Nanobody replacements against a DUF3802 protein

A glutamate on one helix lay at the heart of the site, where all three CDR loops of the starting nanobody converged. The target was a DUF3802 domain-containing protein from Gammaproteobacteria, possibly just one domain of it. Every structure and binding effect described here was computed, not measured.

Target: MRQTSVADTLREYLSLLELLDDAYWESGTMEHKDMLYDILSILNQEVAEINKLKRDDHHYPYEVMTEGMRRIVPRLERLDEQREAVILRTQTLTDFRDIVSSVMAILEAQLNP

Starting nanobody: QVKLQESGGGLVQPGESLTLSCAVSVRIDDNMSLGWYRQAPGKQREMVASIRLDGRLIYLDSVKGRFTVSRDNTKNTVKLQMNSLKPEDTAIYYCNARVYIGSGRYSYWGQGTQVTVSS

Predicted starting complex, target first:
């Protein structure tokens, strides 16, 4: 299995951020907004740490940098279980499954070496 | 801090066109996701059109083929061309910018511009 680079990981995390932002702003309840905001906050912190790396270093293999990101998997699984209630737009639901699968694969390689 | 100012709203008849414009107080670049949302009274806010970080354009299904989103980096503006307007397009339209670089996520909203399509 090929290790995921920092650059490829950042692309996936940004895609997830955009998608969850769509869901957050379209959400009709504070309960769903809070769930999404929790995940968004964790992702934003990890992306912020990645952005501190020099661009020339983005070809190196990615390693998880924040404690929140090390613990994000249960939160993503809970969101996935409730995805049809939390994510209202049909195209967003389709994209969600693909992107979450990619993010889970990246995290699984890091957390279960 | 990003400030957004919408313009171009108004009252029109069904089938007519409007162009919304959003002035952005900072230079537009590839680290921004830019778009338009709308909200009718008593309804949830919904995305109408978005220019994604990777340059893809995304539209609400009900406006696809009628609305076109674009940006002009030299004028620091985002535009929404709305053709074939229908009464169900009546809403307040908001410009939105999301900035994903630096130390965190920042989302900015304009004050909105009213679009009314009378029957």
């Amino acid at each position: 299995m090929r290790q995921t680079s920092v650059a490829d990981t950042l692309r996936e995390y940004l895609s997830l951020l955009e998608l969850l932002d769509d869901a957050y702003w379209e959400s009709g309840t504070m309960e769903h907004k809070d769930m999404l905001y929790d995940i968004l906050s964790i992702l934003n912190q990890e992306v912020a740490e990645i952005n501190k790396l020099k661009r020339d270093d983005h070809h190196y293999p990615y390693e998880v940098m924040t404690e929140g990101m090390r613990r994000i998997v249960p939160r993503l699984e809970r969101l996935d279980e409730q995805r049809e209630a939390v994510i209202l737009r049909t195209q967003t639901l389709t994209d969600f499954r693909d992107i979450v699968s990619s993010v889970m694969a990246i995290l699984e390689a890091q957390l279960n070496p | 801090q990003v400030k957004l100012q919408e313009s171009g709203g108004g009252l029109v008849q069904p089938g007519e066109s409007l162009t919304l414009s959003c002035a952005v107080s900072v230079r537009i670049d590839d680290n921004m996701s830019l778009g338009w949302y709308r909200q009718a009274p008593g309804k949830q806010r919904e995305m109408v059109a978005s220019i994604r970080l990777d340059g893809r354009l995304i539209y609400l299904d009900s406006v696809k083929g009628r609305f076109t989103v674009s940006r002009d980096n030299t004028k620091n503006t985002v535009k929404l061309q709305m053709n074939s307007l229908k009464p169900e397009d009546t809403a307040i339209y908001y410009c939105n910018a999301r900035v994903y670089i630096g130390s965190g996520r920042y989302s900015y909203w304009g004050q909105g511009t009213q679009v009314t399509v009378s029957s």

Residues are numbered sequentially along each chain, not by an antibody scheme. Each round altered the working design, the best nanobody so far, which stayed unchanged unless a replacement was kept.

Round 1. Arg52→Ser shortened a CDR2 arginine that formed salt bridges with target Glu18 and Asp22 and hydrogen-bonded to the Glu18 backbone. In the working design, this replacement was predicted to be highly unfavorable to binding. No reliable pose emerged. Serine has neither arginine's reach nor its charge, so this design probably lost an anchor.

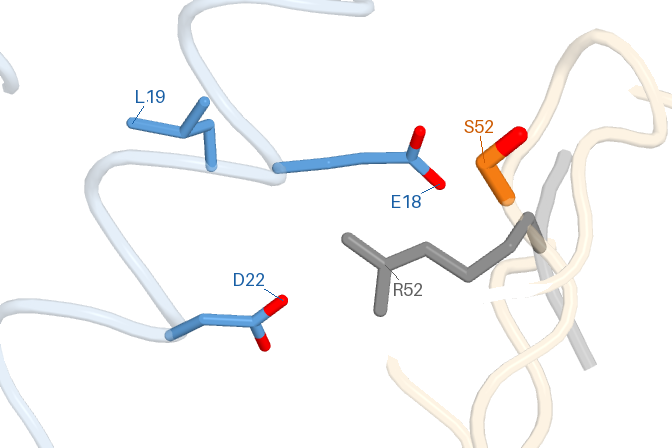
Arg52→Ser near target Glu18 and Asp22, with the old side chain gray, the new one orange and target residues blue. These views use one predicted model apiece and draw its polar contacts as dashes; the text counts only contacts that most of the models share.

Round 2. Ser33→Met and Leu53→Phe came together. Ser33 in CDR1 hydrogen-bonded to target Glu18, while Leu53 in CDR2 lay against target Leu14 and Glu18. With both changes, predicted engagement was severely impaired. The complex could not be modelled confidently. Added bulk around Glu18 or the missing hydroxyl could have been responsible.

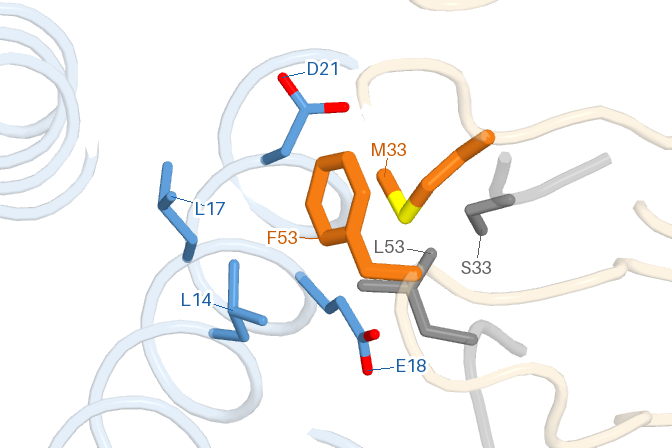
Ser33→Met and Leu53→Phe near target Leu14, Leu17, Glu18 and Asp21.

Round 3. Asp54→Arg reversed the charge of a CDR2 residue with no steady target contact. Computationally, this variant bound less well than the working design. Arg54 formed a salt bridge with target Glu12, and binder Arg98 gained one with target Asp21. However, hydrogen bonds from binder Arg52 to the Glu18 backbone and from binder Tyr100 to Asp21 disappeared, which may have outweighed the gains.

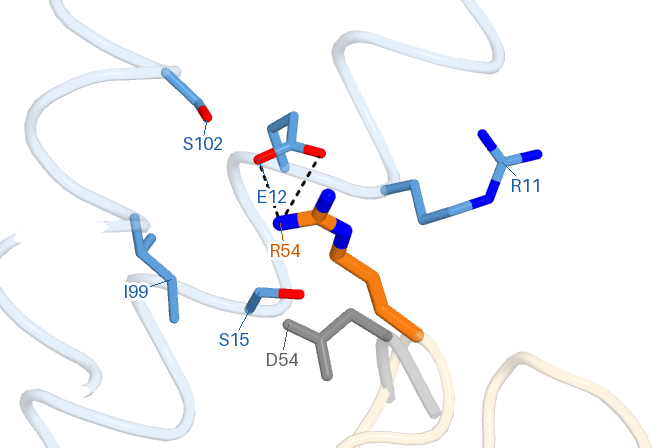
Asp54→Arg near target Arg11, Glu12 and Ser15, with the old binder laid onto the new pose.

Round 4. Ile101→Leu reshaped a CDR3 residue that had no consistent contact with the target. The variant outperformed the working design in predicted binding and was kept. Leu101 only grazed target Asn51, but binder Ser33 now nestled against target Glu18, and binder Arg105 gained a backbone hydrogen bond with target Asn44. Moving the side-chain branch away from the backbone may have let the loop settle better.

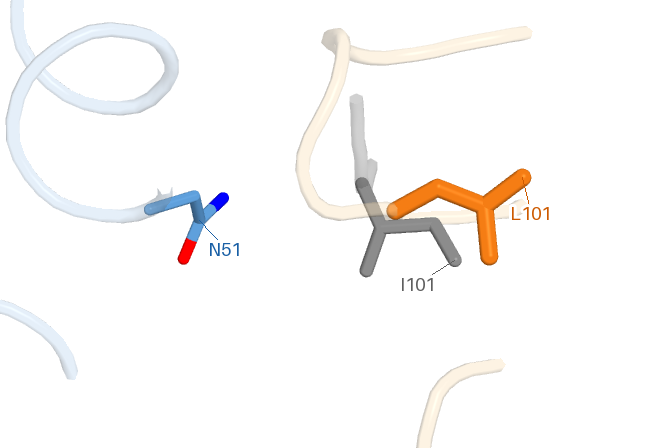
Ile101→Leu near target Asn51.

Round 5. Leu53→Ile altered the CDR2 residue resting on target Leu14 and Glu18. In the model, it behaved as a binder about equivalent to the working design, and it was not kept. Ile53 retained those contacts, including the backbone hydrogen bond to Glu18, and added target Ser15. Gains at target Asp95 and Asp98 apparently balanced losses at Glu18, Trp25 and Glu26 by other binder residues.

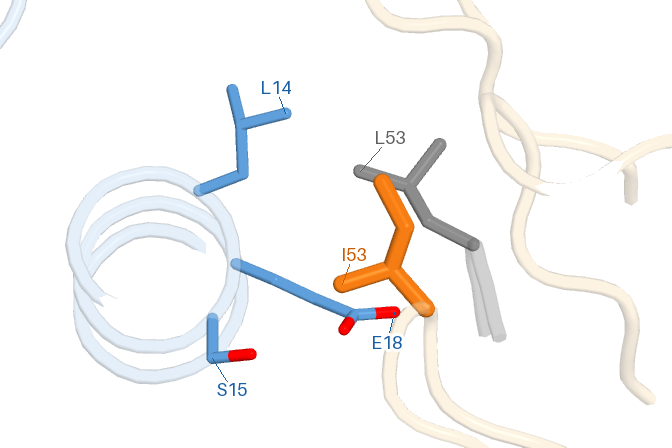
Leu53→Ile near target Leu14, Ser15 and Glu18.

Round 6. Asp54→Arg was paired with Ile58→Val in CDR2. Asp54 had no steady partner, whereas Ile58 leaned on target Gln91 and Thr92. The pair appeared strongly unfavorable to predicted binding. No dependable pose was found, so the effect of the smaller valine could not be separated from the charge reversal.

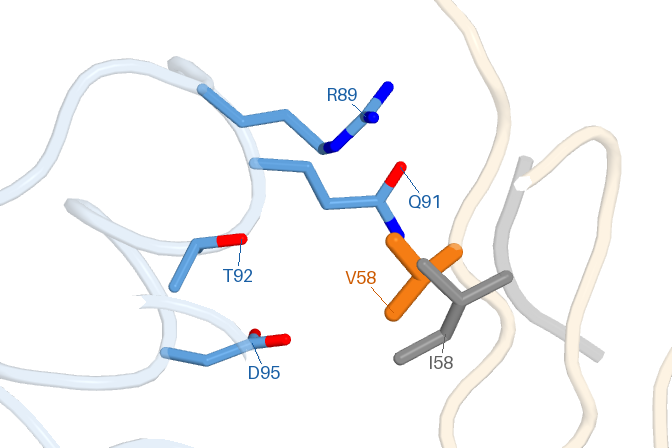
Ile58→Val near target Arg89, Gln91, Thr92 and Asp95.

Round 7. Leu53→Asp accompanied Ser107→Val. Leu53 covered target Leu14 and Glu18, and Ser107 in CDR3 touched target Trp25. Once the binder took on both, its expected engagement fell sharply. The pose became uncertain. A carboxylate beside a leucine and a glutamate seems a poor fit, although the valine may also have contributed.

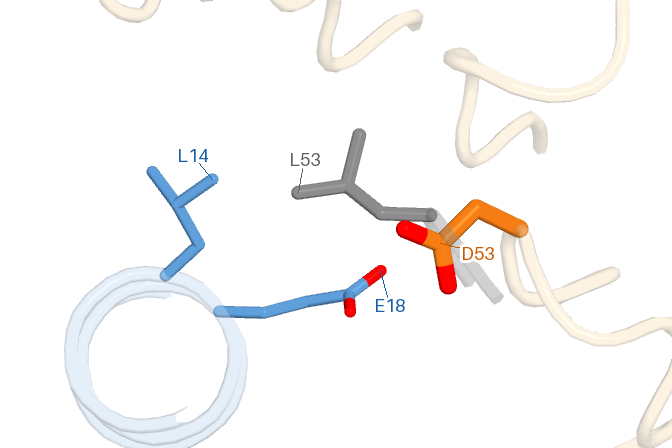
Leu53→Asp near target Leu14 and Glu18.

Round 8. Asp54→Arg was tried alone again, replacing the unengaged aspartate in the design that now carried Leu101. Computationally, it bound far less well than the working design. Arg54 reached target Glu12 and Ser15, but the pose shifted. Binder Ser33, Tyr37 and Met47 lost contacts with target Glu18, Trp25 and Glu26, respectively, suggesting that the new salt bridge came at the expense of the existing fit.

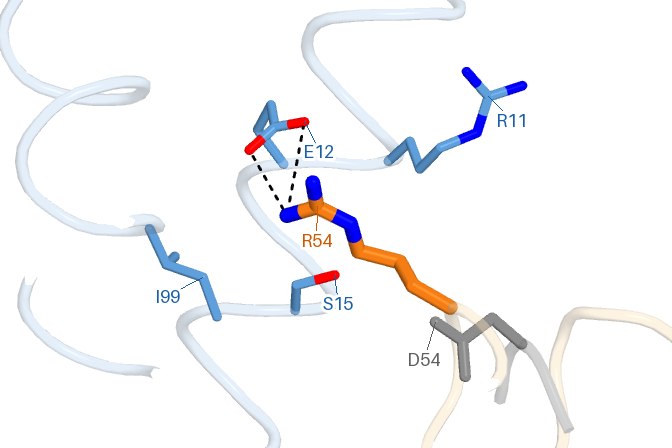
Asp54→Arg near target Arg11, Glu12, Ser15 and Ile99.

Round 9. Asn31→Asp in CDR1 joined Asp54→Arg, and neither original residue touched the target steadily. This variant greatly underperformed the working design in predicted binding. Asp31 found no partner, and Arg54 sat near target Arg11, where like charges may have repelled. Since Arg54 alone had already done poorly, Asp31 could not be blamed.

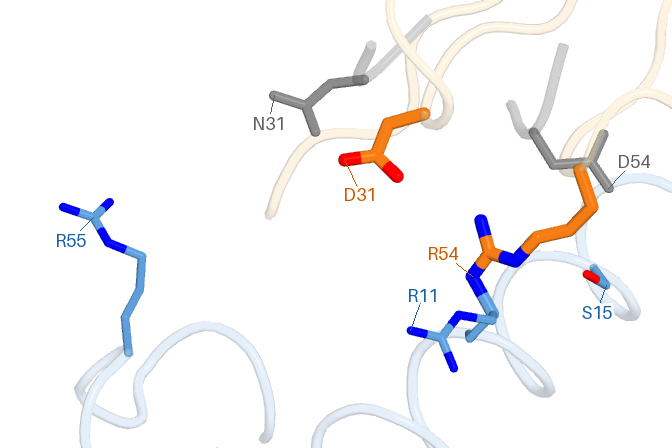
Asn31→Asp and Asp54→Arg near target Arg11, Ser15 and Arg55.

Round 10. Asp54→Arg was combined with Gly102→Leu. Asp54 was unengaged, and Gly102 in CDR3 brushed target Ala48 and Asn51. The result was modelled as a badly compromised binder. Leu102 pressed against Asn51 and Arg54 paired with target Glu12, but binder Ser33 and Arg52 each lost a contact with target Glu18. The cost of reaching Glu12 may again have dominated.

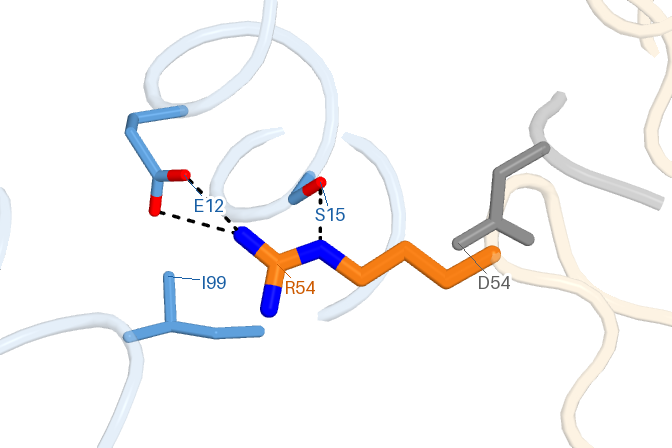
Asp54→Arg near target Glu12, Ser15 and Ile99.

Round 11. Arg52→Ser returned, now alongside Leu101, removing the salt bridges to target Glu18 and Asp22. It was predicted to be very unfavorable to binding. Once more there was no convincing pose, so Leu101 apparently could not make up for the missing arginine.

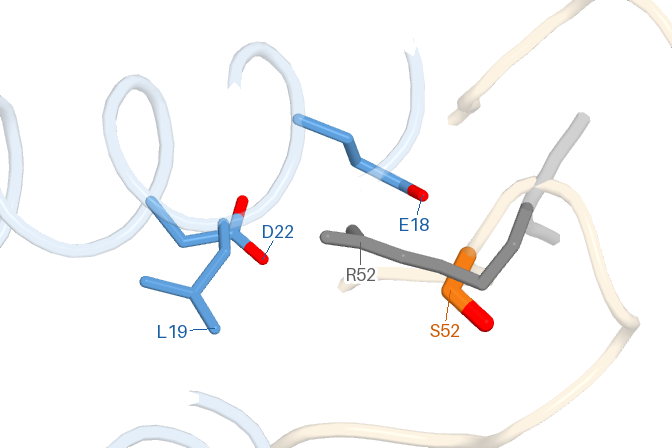
Arg52→Ser near target Glu18, Leu19 and Asp22.

Round 12. Arg52→Ser and Leu53→Ile changed neighbors that both held target Glu18, with Arg52 also reaching target Asp22 and Leu53 target Leu14. With this pair, predicted engagement was greatly weakened. No pose could be trusted. Ile53 alone had been tolerated, which pointed to Ser52 as the likely cause.

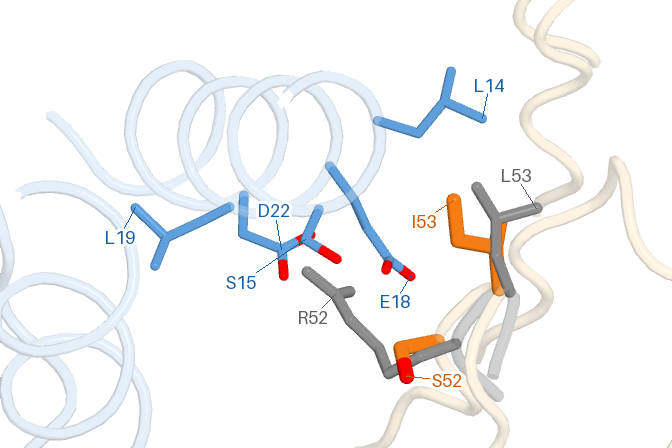
Arg52→Ser and Leu53→Ile near target Leu14, Glu18 and Asp22.

Round 13. Tyr100→Ala removed a CDR3 ring that lay over target Leu14, Leu17 and Glu18 and hydrogen-bonded to target Asp21. Computationally, the variant bound much less well than the working design. Ala100 made no lasting contact. A methyl group was presumably too small to cover this partly hydrophobic patch.

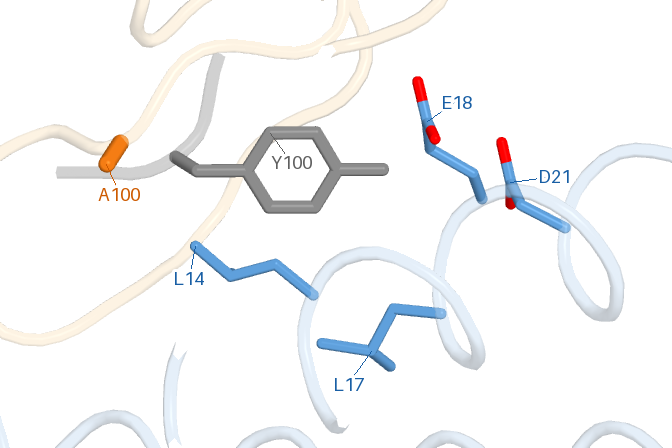
Tyr100→Ala near target Leu14, Leu17, Glu18 and Asp21.

Round 14. Leu101→Val shortened the CDR3 residue that skimmed target Asn51. It underperformed the working design in predicted binding. Val101 lost that touch, and the Ser33 and Arg105 contacts gained in round 4 vanished too. Valine, like the original isoleucine, branches next to the backbone, a shape that may suit this loop less well.

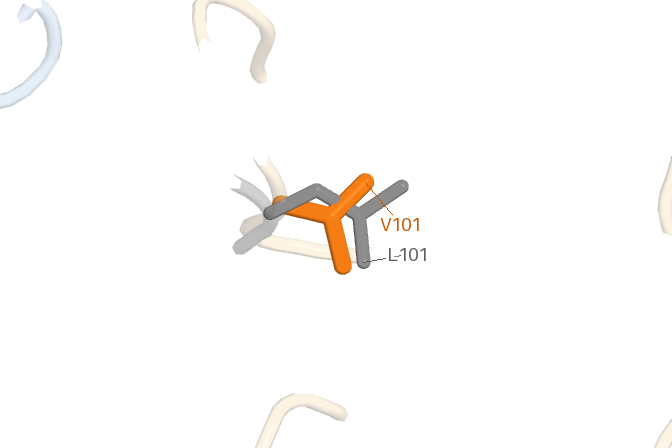
Leu101→Val, with no target residue close enough to be drawn.

Round 15. Arg52→Ser and Asp54→Arg were made together. Arg52 bridged to target Glu18 and Asp22, while Asp54 had no steady partner. The double variant behaved as an improved binder in the model and was kept. The pose shifted: Ser52 scarcely reached Glu18, and Arg54 formed a salt bridge with target Glu12 while lying against Ser15 and Ile99. Binder Arg56 met target Asp95, though framework contacts with target Trp25 and Glu26 were lost. Each replacement had been harmful alone, so the benefit belonged to the pair. Releasing the old anchor perhaps freed the nanobody to settle around the new one.

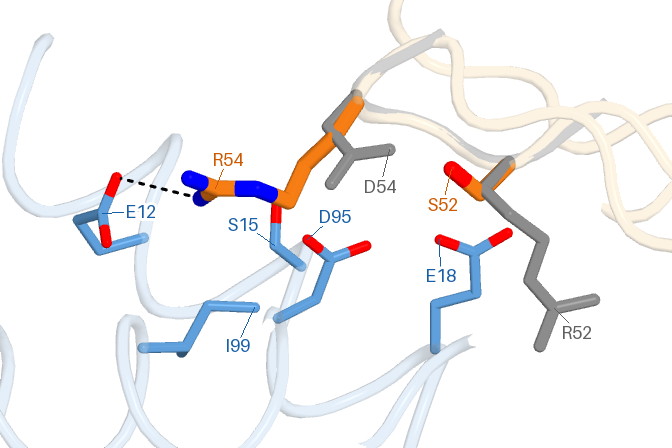
Arg52→Ser and Asp54→Arg near target Glu12, Ser15, Glu18 and Ile99, with the old binder laid onto the new pose.

Round 16. Tyr100→Trp enlarged the CDR3 ring, which in the new pose touched target Leu17 and Glu18 and hydrogen-bonded to target Asp21. The replacement was predicted to be favorable to binding and was kept. Trp100 gave up the hydrogen bond but extended to target Leu14, which binder Asn31 now touched as well. Together with the alanine result, this suggested that broad nonpolar coverage mattered more than the hydroxyl.

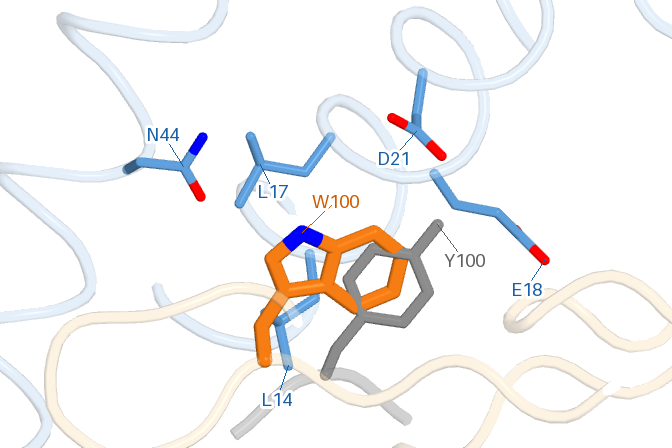
Tyr100→Trp near target Leu14, Leu17, Glu18 and Asp21.

Round 17. Ile58→Asp came with Gly102→Asn. Ile58 rested on target Gln91 and Thr92, and Gly102 made a backbone hydrogen bond with target Asn51. With both in place, expected engagement was heavily impaired. Asp58 gained a salt bridge to target Arg89 but left Thr92, and binder Tyr59 lost its backbone hydrogen bond with Gln91. Asn102 touched target Asn51 and Lys52 without glycine's hydrogen bond. Either change could have spoiled the fit.

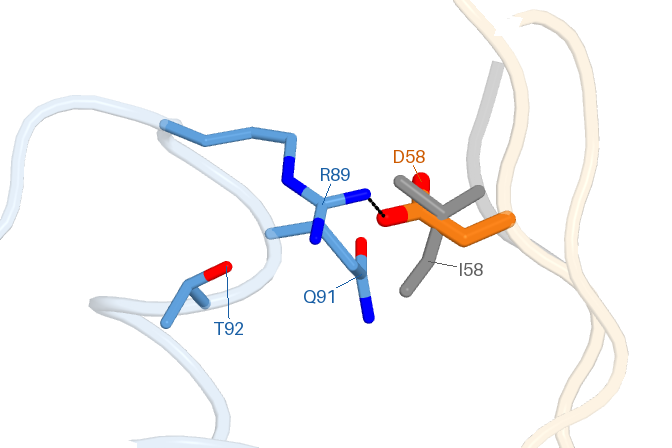
Ile58→Asp near target Arg89, Gln91 and Thr92.

Round 18. Ser33→Lys replaced the small CDR1 residue hydrogen-bonded to target Glu18. Computationally, this variant bound far less well than the working design. Lys33 formed salt bridges with target Glu18 and Asp22, yet binder Met47 and Ile58 lost contact with target Arg89 and Thr92. The longer side chain may have pried that side of the interface apart despite its complementary charge.

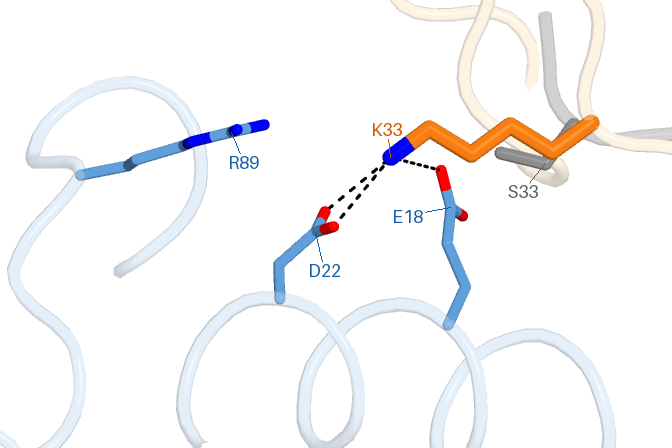
Ser33→Lys near target Glu18, Asp22 and Arg89.

Round 19. Asn31→Asp added a charge to the CDR1 residue touching target Leu14. It roughly matched the working design in predicted binding and was not kept. Asp31 made the same contact, probably because the two side chains are so similar in shape.

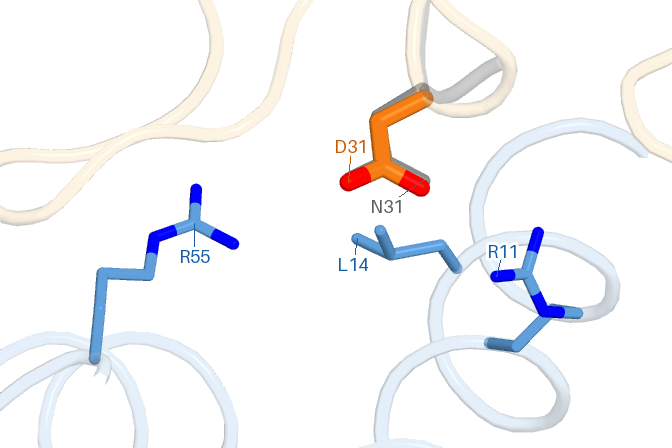
Asn31→Asp near target Arg11, Leu14 and Arg55.

The best design overall came from round 16 and carried Arg52→Ser, Asp54→Arg, Tyr100→Trp and Ile101→Leu. It was predicted to bind far better than the starting nanobody, with a confidently modelled interface.

Final nanobody: QVKLQESGGGLVQPGESLTLSCAVSVRIDDNMSLGWYRQAPGKQREMVASISLRGRLIYLDSVKGRFTVSRDNTKNTVKLQMNSLKPEDTAIYYCNARVWLGSGRYSYWGQGTQVTVSS

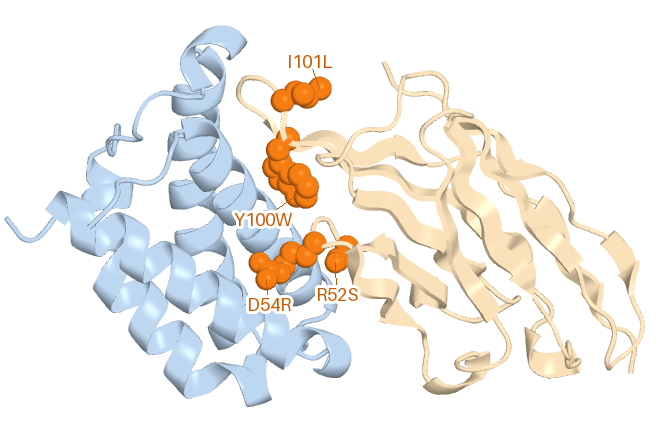
The final complex, with the target pale blue, the binder pale orange and the side chains that differ from the start as orange spheres.

For this target, the predictions favored a large aromatic at binder position 100 and an aliphatic residue at 53, together covering target Leu14, Leu17 and Glu18, with a small serine at 33 hydrogen-bonding to Glu18. Binder arginines met the surrounding acids: Arg98 at target Asp21 and Asp22, Arg105 at Asp21, Arg56 at Asp95 and Arg54 at Glu12. Arg54 helped only when Arg52 became serine, so those positions are best chosen together. Leucine was preferred at binder position 101, while 31 accepted asparagine or aspartate. Binder Ile58, on target Gln91 and Thr92, and Gly102, at target Asn51, seemed worth retaining, though neither was changed alone. The predictions argued against a small residue at 100, a long one at 33, and new salt bridges bought at the cost of the surrounding fit.